Engineer: The target is 8-oxo-dGTP diphosphatase from Maritalea, possibly just one domain of it: MSNSVNVVSAALFDGDNVLLVQRKHPPFQHYWSLPGGHMQPDESAKDAIQREILEETGLSVSQFHEVQQHASAGYTLQVFVAHADIAKAQALDDAAAVQIASLHDVPDLTYTPDLWTIIRAAHQRLTEL

The starting design is an 81-residue minibinder: QNLIEEIINELKKLGFSPETIEKIAKLLKDAEKSGKFDPESSDADLLESQLEEVIEKNGEPSIEMFYAAQAIASFVRKRAQ

In silico complex, binder last:
Amino acid sequence: MSNSVNVVSAALFDGDNVLLVQRKHPPFQHYWSLPGGHMQPDESAKDAIQREILEETGLSVSQFHEVQQHASAGYTLQVFVAHADIAKAQALDDAAAVQIASLHDVPDLTYTPDLWTIIRAAHQRLTEL
Amino acid sequence: QNLIEEIINELKKLGFSPETIEKIAKLLKDAEKSGKFDPESSDADLLESQLEEVIEKNGEPSIEMFYAAQAIASFVRKRAQ
């Protein structure tokens, strides 16, 4: 039986701009990534991503759409996408910094593996809605 | 230079814990010995496929292993360029 989702992340867009958070701790310390984190017990994946986005960035976002799952090493990551007013984001909790990046600029950043591939898939998912 | 050693050095550079690095080193060396991983192959797609299977068969899941699997795949793809 495949494992249930244990980790969540979200690509938040305002037009062609996406919200990135900078990792505070190793591994990949100071690399750019998507906001997200672990699900709590008895929490749905959508509730988890809503809570994590609020905790890490201060944004209240509720209209998440599924993009993809990736399972490895006993973990299953659910990636979500949403529209949001990302200009209001703050670096809170475990985020060292936040950045609003245009899609044209993301490939030039120092980022966690597969981030750019994930962002492209999320953007495409939004355009298909 | 030996691909397994290159992978270990990359994980150290990225800040992975000694425990995770030792576990991966053992998995890769055991897989090489049993013929499930050929670190001398010039076929990057084969290497990536072998590494994915080797790491997913470890007995103890951890979030750091999840990240390490991604780091290794990315490293192998870039190395082939």
């Amino acid at each position: 039986m495949s494992n249930s989702v244990n980790v969540v992340s979200a690509a938040l867009f305002d037009g062609d701009n996406v919200l990135l958070v900078q990792r505070k701790h190793p591994p990949f310390q100071h690399y750019w990534s998507l906001p997200g984190g672990h699900m709590q017990p008895d929490e749905s994946a959508k509730d988890a991503i809503q809570r994590e986005i609020l905790e890490e960035t201060g944004l209240s976002v509720s209209q998440f759409h599924e993009v993809q799952q990736h399972a490895s090493a006993g973990y299953t990551l659910q990636v979500f996408v949403a529209h949001a007013d990302i200009a209001k984001a703050q670096a809170l909790d475990d985020a060292a910094a936040v950045q609003i990046a245009s899609l044209h600029d993301v490939p030039d950043l120092t980022y966690t593996p597969d981030l750019w591939t994930i962002i492209r898939a999320a953007h495409q998912r939004l355009t298909e809605l | 230079q030996n691909l397994i050693e290159e992978i270990i050095n990359e994980l150290k550079k990225l800040g992975f814990s000694p425990e995770t690095i030792e576990k991966i080193a053992k998995l890769l060396k055991d897989a090489e010995k049993s013929g499930k991983f050929d670190p001398e192959s010039s076929d990057a797609d084969l290497l990536e496929s072998q590494l994915e299977e080797v790491i997913e068969k470890n007995g103890e899941p951890s979030i750091e292993m999840f990240y390490a699997a991604q780091a290794i795949a990315s490293f192998v793809r870039k190395r082939a360029q």

Where do they meet?

Analyst: Every structure and outcome here comes from a prediction model, and none is measured. Binder helix 4 supplies most contacts. Its I63 and F66 lie against the target's strands around H38, H70, S72, Y75 and L77, while its Q70, S74 and R77 meet the target's P113 and D114 loop. Binder L14 and F16 cover the target's P27, F28 and Y31.

Engineer: Binder M65, in helix 4, only grazes target A73. Where does the M65L mutant stand against the starting design in predicted binding?

Analyst: Level with it. Leucine rests against target A73, but binder F66 loses target L77 and binder Y67 loses target P27. The changes may offset each other. M65 stays.

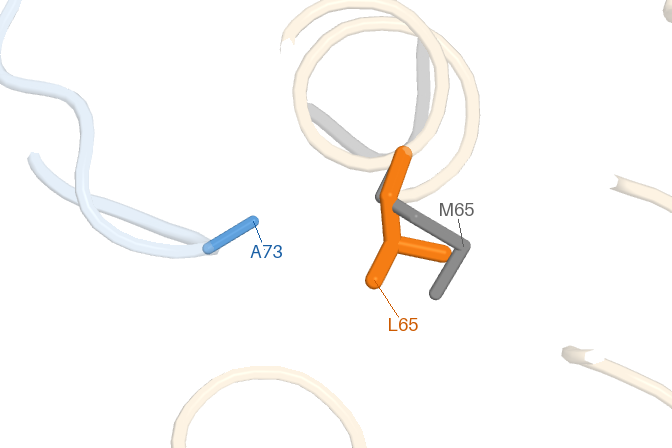
M65L beside target A73, with the old side chain gray, the new one orange and target residues blue. In every panel, a dashed line is a polar contact in that particular model; the description keeps to bonds found in a majority of the models.

Engineer: Binder I63, in helix 4, touches target H38 and Y75. What's the verdict on I63F?

Analyst: Neutral, with predicted binding unchanged. The larger ring also reaches target V7, and binder Y67 gains contact and a hydrogen bond with target R23. These additions bring no clear benefit, so the starting design remains the running best.

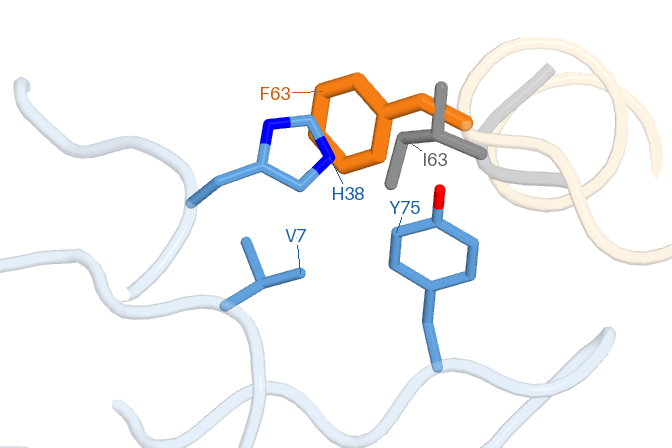
I63F with target V7, H38 and Y75.

Engineer: Binder N58, in helix 3, has no lasting target contact. If the binder carried N58D, would predicted binding get stronger?

Analyst: No, it would stay about the same. Aspartate finds no partner either, which probably makes its charge unimportant. Binder E56 gains a hydrogen bond to the backbone of target A73, while binder F66 loses target L77.

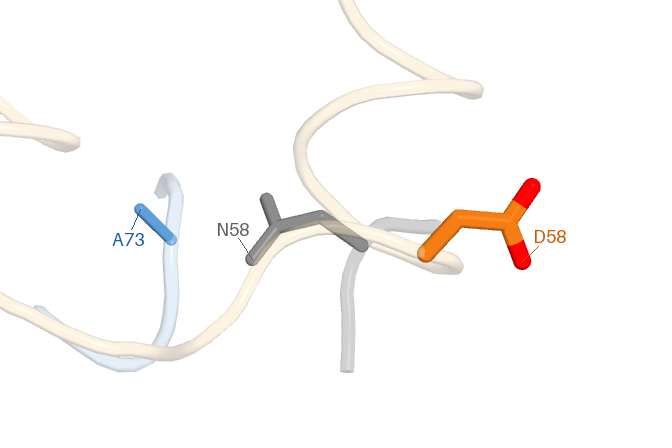
N58D with target A73.

Engineer: Binder Y67, in helix 4, lies against target P27. Claim: the Y67E mutant and the running best bind about equally. True or false?

Analyst: False; the mutant is predicted to bind better. Glutamate gives up the proline contact and forms a salt bridge with target R23. A negative carboxylate complements arginine's positive charge, and that seems worth more here than a ring against proline. Y67E becomes the running best.

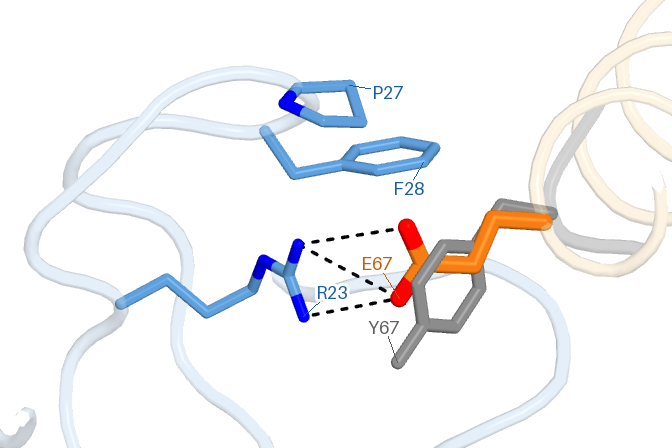
Y67E with target R23, P27 and F28.

Engineer: With E67 in place, binder I63 still touches target H38 and Y75. Can I63F be regarded as beneficial on this background?

Analyst: Yes, it is predicted to be beneficial. Phenylalanine again adds target V7. This time binder E56 and S62 form backbone-to-backbone hydrogen bonds with target A73, and binder M65 settles against that alanine, although binder P61 leaves target G74.

The same swap is neutral alongside Y67, so its value depends on context. Perhaps the ring and the salt bridge together seat the helix more closely against the target's loop. The running best is now I63F+Y67E.

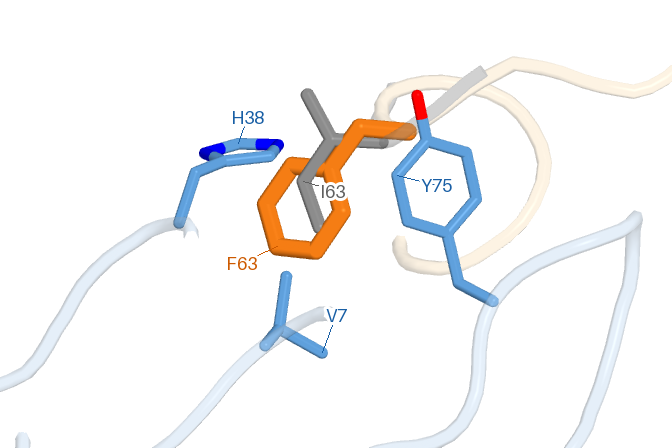
I63F with target V7, H38 and Y75.

Engineer: Binder M65 now rests on target A73. Where does M65V stand relative to the running best?

Analyst: Level with it in predicted binding. Valine keeps that contact, so a short nonpolar side chain apparently suffices. Binder A71 regains target F28, but binder E56 loses target S72 and A73. Binder Q70, which hydrogen-bonds to target H70 in the running best, loses that bond. M65 stays.

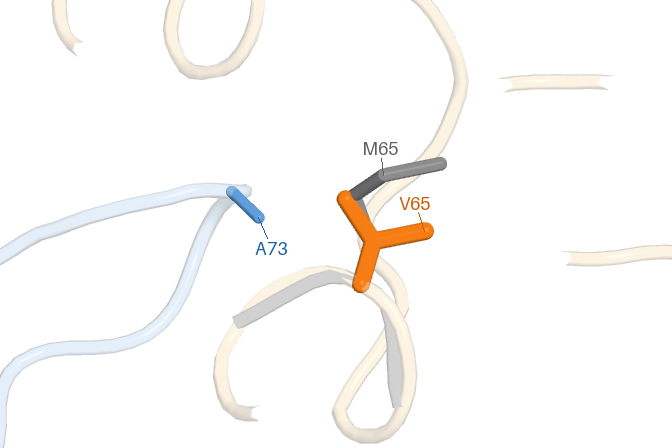
M65V with target A73.

Engineer: Binder F63 spans target V7, H38 and Y75. What's the verdict on F63L?

Analyst: Unfavourable, with weaker predicted binding. Leucine reaches only target Y75. Binder S62 and M65 lose their hold on target A73, while binder P61 returns to target G74. Leucine is hydrophobic too, so the likely shortfall is the reach and flat face of a ring. F63 stays.

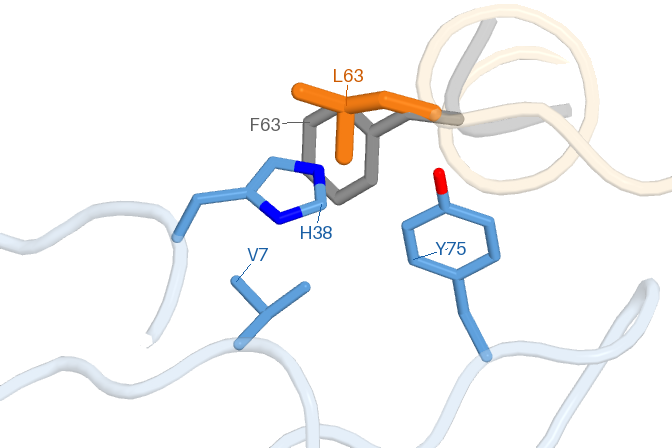
F63L with target V7, H38 and Y75.

Engineer: Binder N2, in the loop at the start of the chain, makes no steady target contact. Would N2S strengthen predicted binding?

Analyst: No, it would stay about the same. Serine is also away from the interface. The hydrogen bonds from binder E56 to target A73 and binder Q70 to target H70 disappear, with no evident link to this swap, which suggests they are marginal.

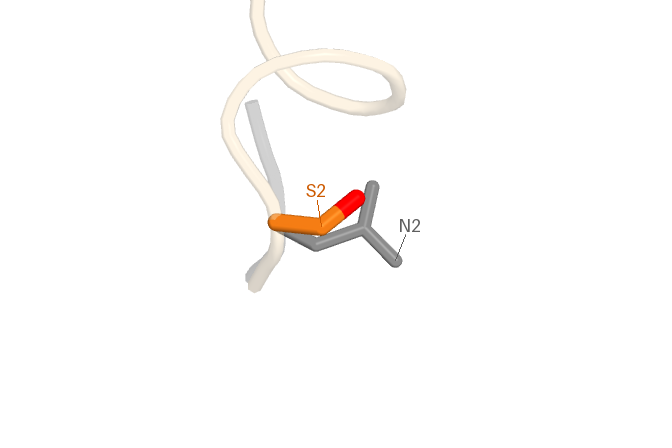
Close-up of N2S, with no target residue near enough to draw.

Engineer: Binder S74, in helix 4, touches target P113. Claim: the S74N mutant and the running best bind about equally. True or false?

Analyst: True, about equally in the prediction. Asparagine keeps the proline contact, but proline's side chain offers an amide no hydrogen-bond partner, which may explain the lack of gain. Binder E56 and M65 lose target A73, and binder Q70 loses its bond to target H70. S74 stays.

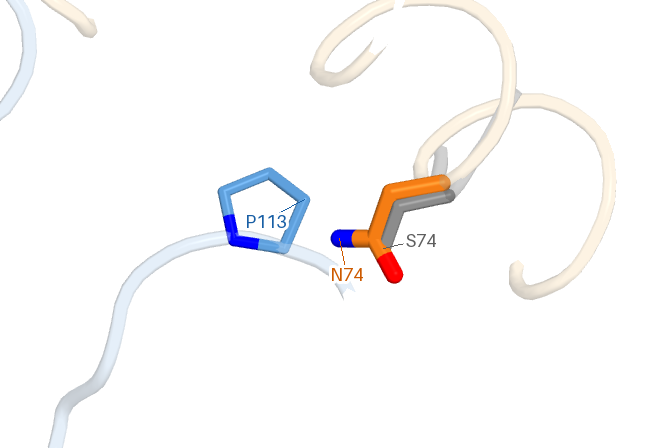
S74N with target P113.

Engineer: Back to binder M65, resting on target A73. Can M65L be regarded as beneficial in the I63F+Y67E design?

Analyst: No, it is predicted to be inconsequential. Leucine keeps the contact. Binder F66 and A71 pick up target L77 and F28 respectively, while binder Q70 loses its bond to target H70. Methionine, valine and leucine all seem adequate to cover the target's small alanine. M65 stays.

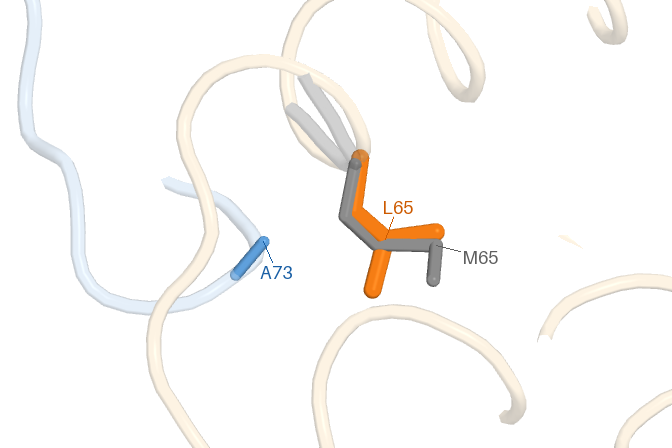
M65L with target A73.

Engineer: Binder T20, in helix 2, has no persistent contact with the target. Where does T20L stand against the running best?

Analyst: Level in predicted binding. Leucine touches no target residue steadily either, so its extra hydrophobic surface presumably goes unused. Binder E56 loses target S72 and A73, and binder Q70's bond to target H70 drops out, without apparent cost.

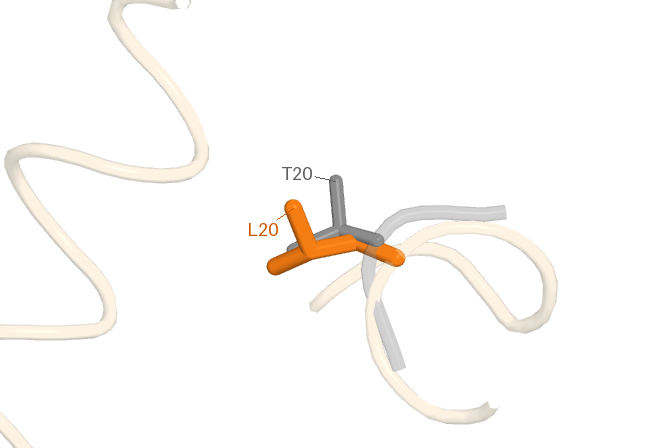
Close-up of T20L, with no target residue in drawing range.

Engineer: Binder I21, also in helix 2, is likewise off the interface. What's the verdict on I21V?

Analyst: Neutral, with predicted binding unchanged. Valine is shorter by a carbon and also stays clear of the target. Binder E56 loses target S72 and A73, and binder M65 loses target A73, but the trim itself appears tolerated. Neither helix 2 swap is kept.

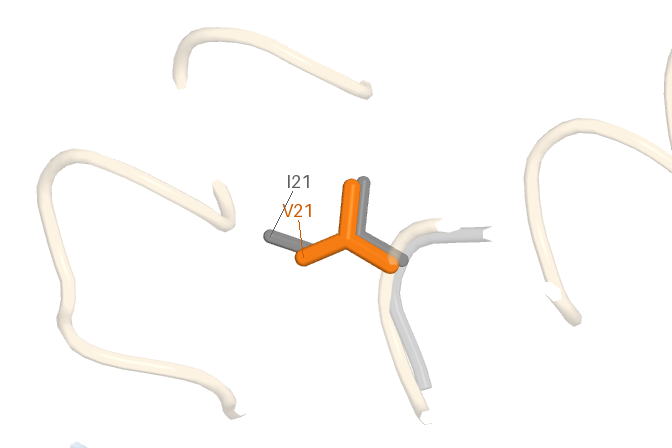
Close-up of I21V, with no target residue close enough to show.

Engineer: Binder L14, in helix 1, nestles against target F28 and Y31, and its backbone hydrogen-bonds to that of F28. If the binder carried L14Y, would predicted binding get stronger?

Analyst: No, it would stay about the same. Tyrosine keeps all of that and reaches target P113. Binder F66 gains target L77, while binder Q70 loses its bond to target H70. Leucine probably covers this aromatic patch well enough, and the backbone bond needs no particular side chain. L14 stays.

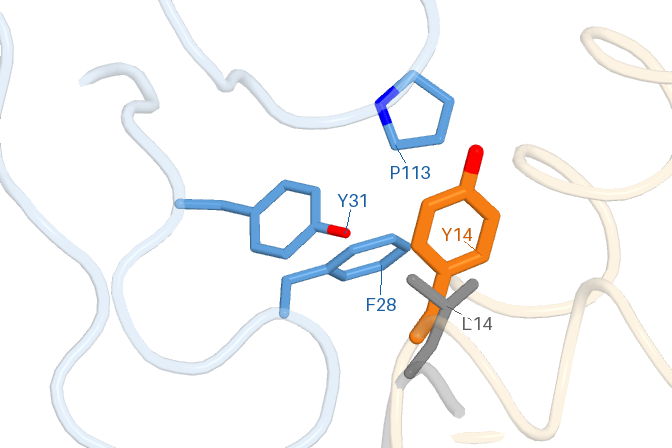
L14Y with target F28, Y31 and P113.

Engineer: Binder A69, in helix 4, just brushes target S72. Claim: the A69E mutant and the running best bind about equally. True or false?

Analyst: True, as modelled. Glutamate hydrogen-bonds to target H70, but binder Q70 loses its own bond to that histidine, so one partner may simply replace another. Binder F66 gains target A71, while binder E56 and M65 lose target A73. A69 stays.

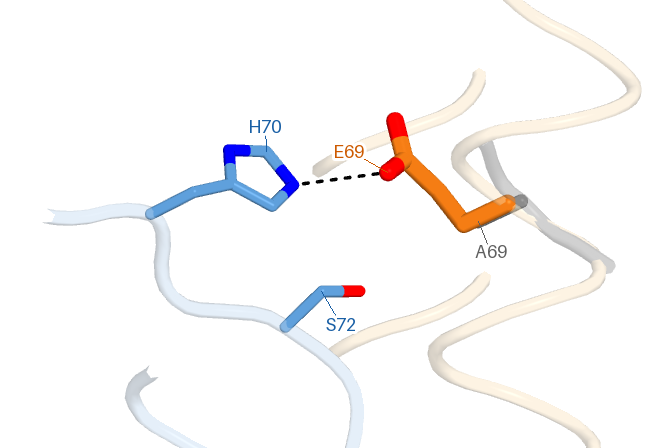
A69E with target H70 and S72.

Engineer: Binder Q70, in helix 4, leans on target H70 and hydrogen-bonds to both it and target D114. Can Q70S be regarded as beneficial?

Analyst: No, it is inconsequential for predicted binding. The short serine loses those interactions and touches target P113 instead. Glutamine's bonds evidently contribute little overall, perhaps because water can satisfy the same groups. Q70 stays.

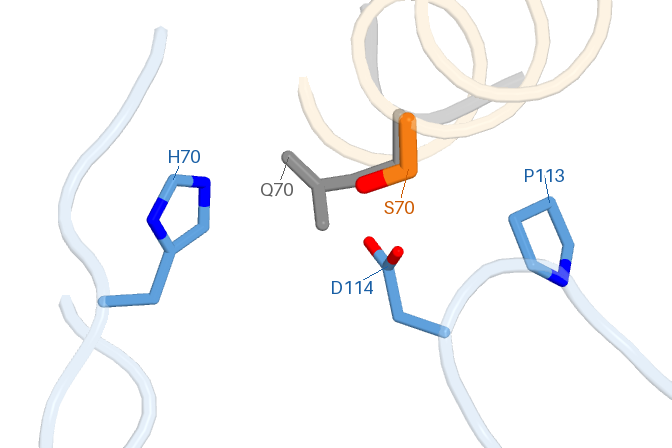
Q70S with target H70, P113 and D114.

Engineer: Return to binder F63, against target V7, H38 and Y75. Where does F63Y stand relative to the running best?

Analyst: Level with it in predicted binding. Tyrosine keeps the same contacts, and its hydroxyl adds no hydrogen bond to the target. With E67 present, both rings do well while isoleucine and leucine trail phenylalanine, which points to aromatic shape as the useful feature. F63 stays.

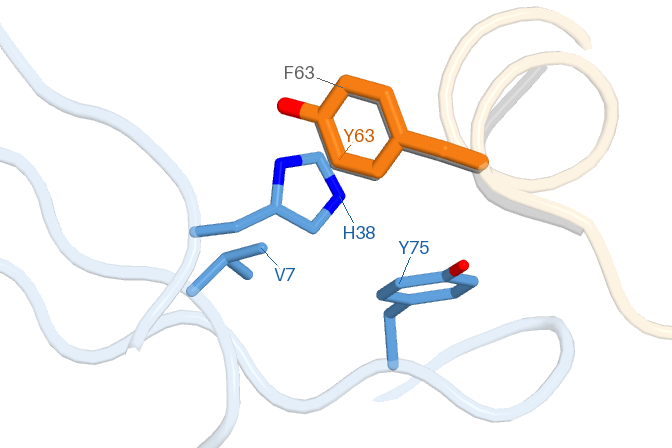
F63Y with target V7, H38 and Y75.

Engineer: Binder F66, in helix 4, sits against target H70, S72 and Y75. What's the verdict on F66W?

Analyst: Unfavourable, with weaker binding expected. Tryptophan keeps target S72 and Y75 and hydrogen-bonds to the S72 backbone, but loses target H70. Binder A71 gains target F28, while binder E56, S62 and M65 all lose target A73. The bulkier ring probably pushes that loop and the binder apart, costing more than its new bond returns. F66 stays.

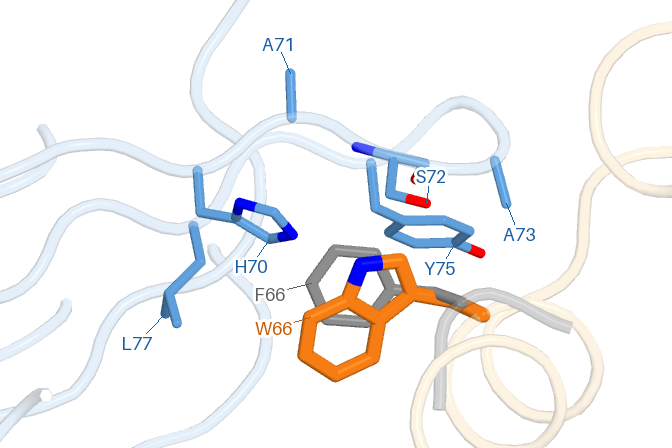
F66W with target H70, A71, S72, A73, Y75 and L77.

Engineer: Which design comes out best overall?

Analyst: I63F+Y67E, which is predicted to bind far better than the starting design and has a confidently modelled interface: QNLIEEIINELKKLGFSPETIEKIAKLLKDAEKSGKFDPESSDADLLESQLEEVIEKNGEPSFEMFEAAQAIASFVRKRAQ

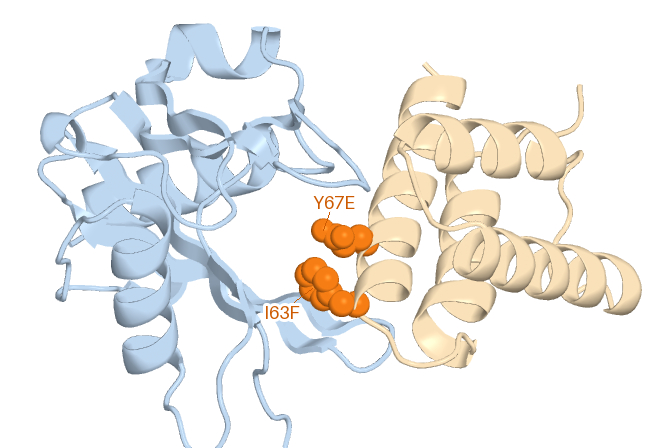
The final complex, with the target pale blue, the binder pale orange and side chains that differ from the start as orange spheres.

Engineer: What does this target want from a binder?

Analyst: The predictions favor a helix 4 with an acidic side chain at binder position 67, paired with target R23. Alongside it, they favor phenylalanine or tyrosine at binder position 63, spanning target V7, H38 and Y75. At binder position 66, phenylalanine suits the surface of target H70, S72 and Y75 better than tryptophan. The backbone bond from binder S62 to target A73 looks worth preserving, since both mutants predicted to bind worse lose it.

Around that core, binder L14 and F16 cover the target's P27, F28 and Y31 patch, and binder R77 forms a salt bridge with target D114. F16 and R77 are never swapped, so their importance is untested. Binder position 65 accepts methionine, leucine or valine, and the swaps at binder positions 14, 69, 70 and 74 make little predicted difference, as do those away from the interface.

The predictions argue against shrinking binder position 63 to an aliphatic side chain or enlarging position 66 to tryptophan. They also warn against valuing an added contact by itself, since a new hydrogen bond can come with a poorer fit, and the same ring can help on one background and make no difference on another.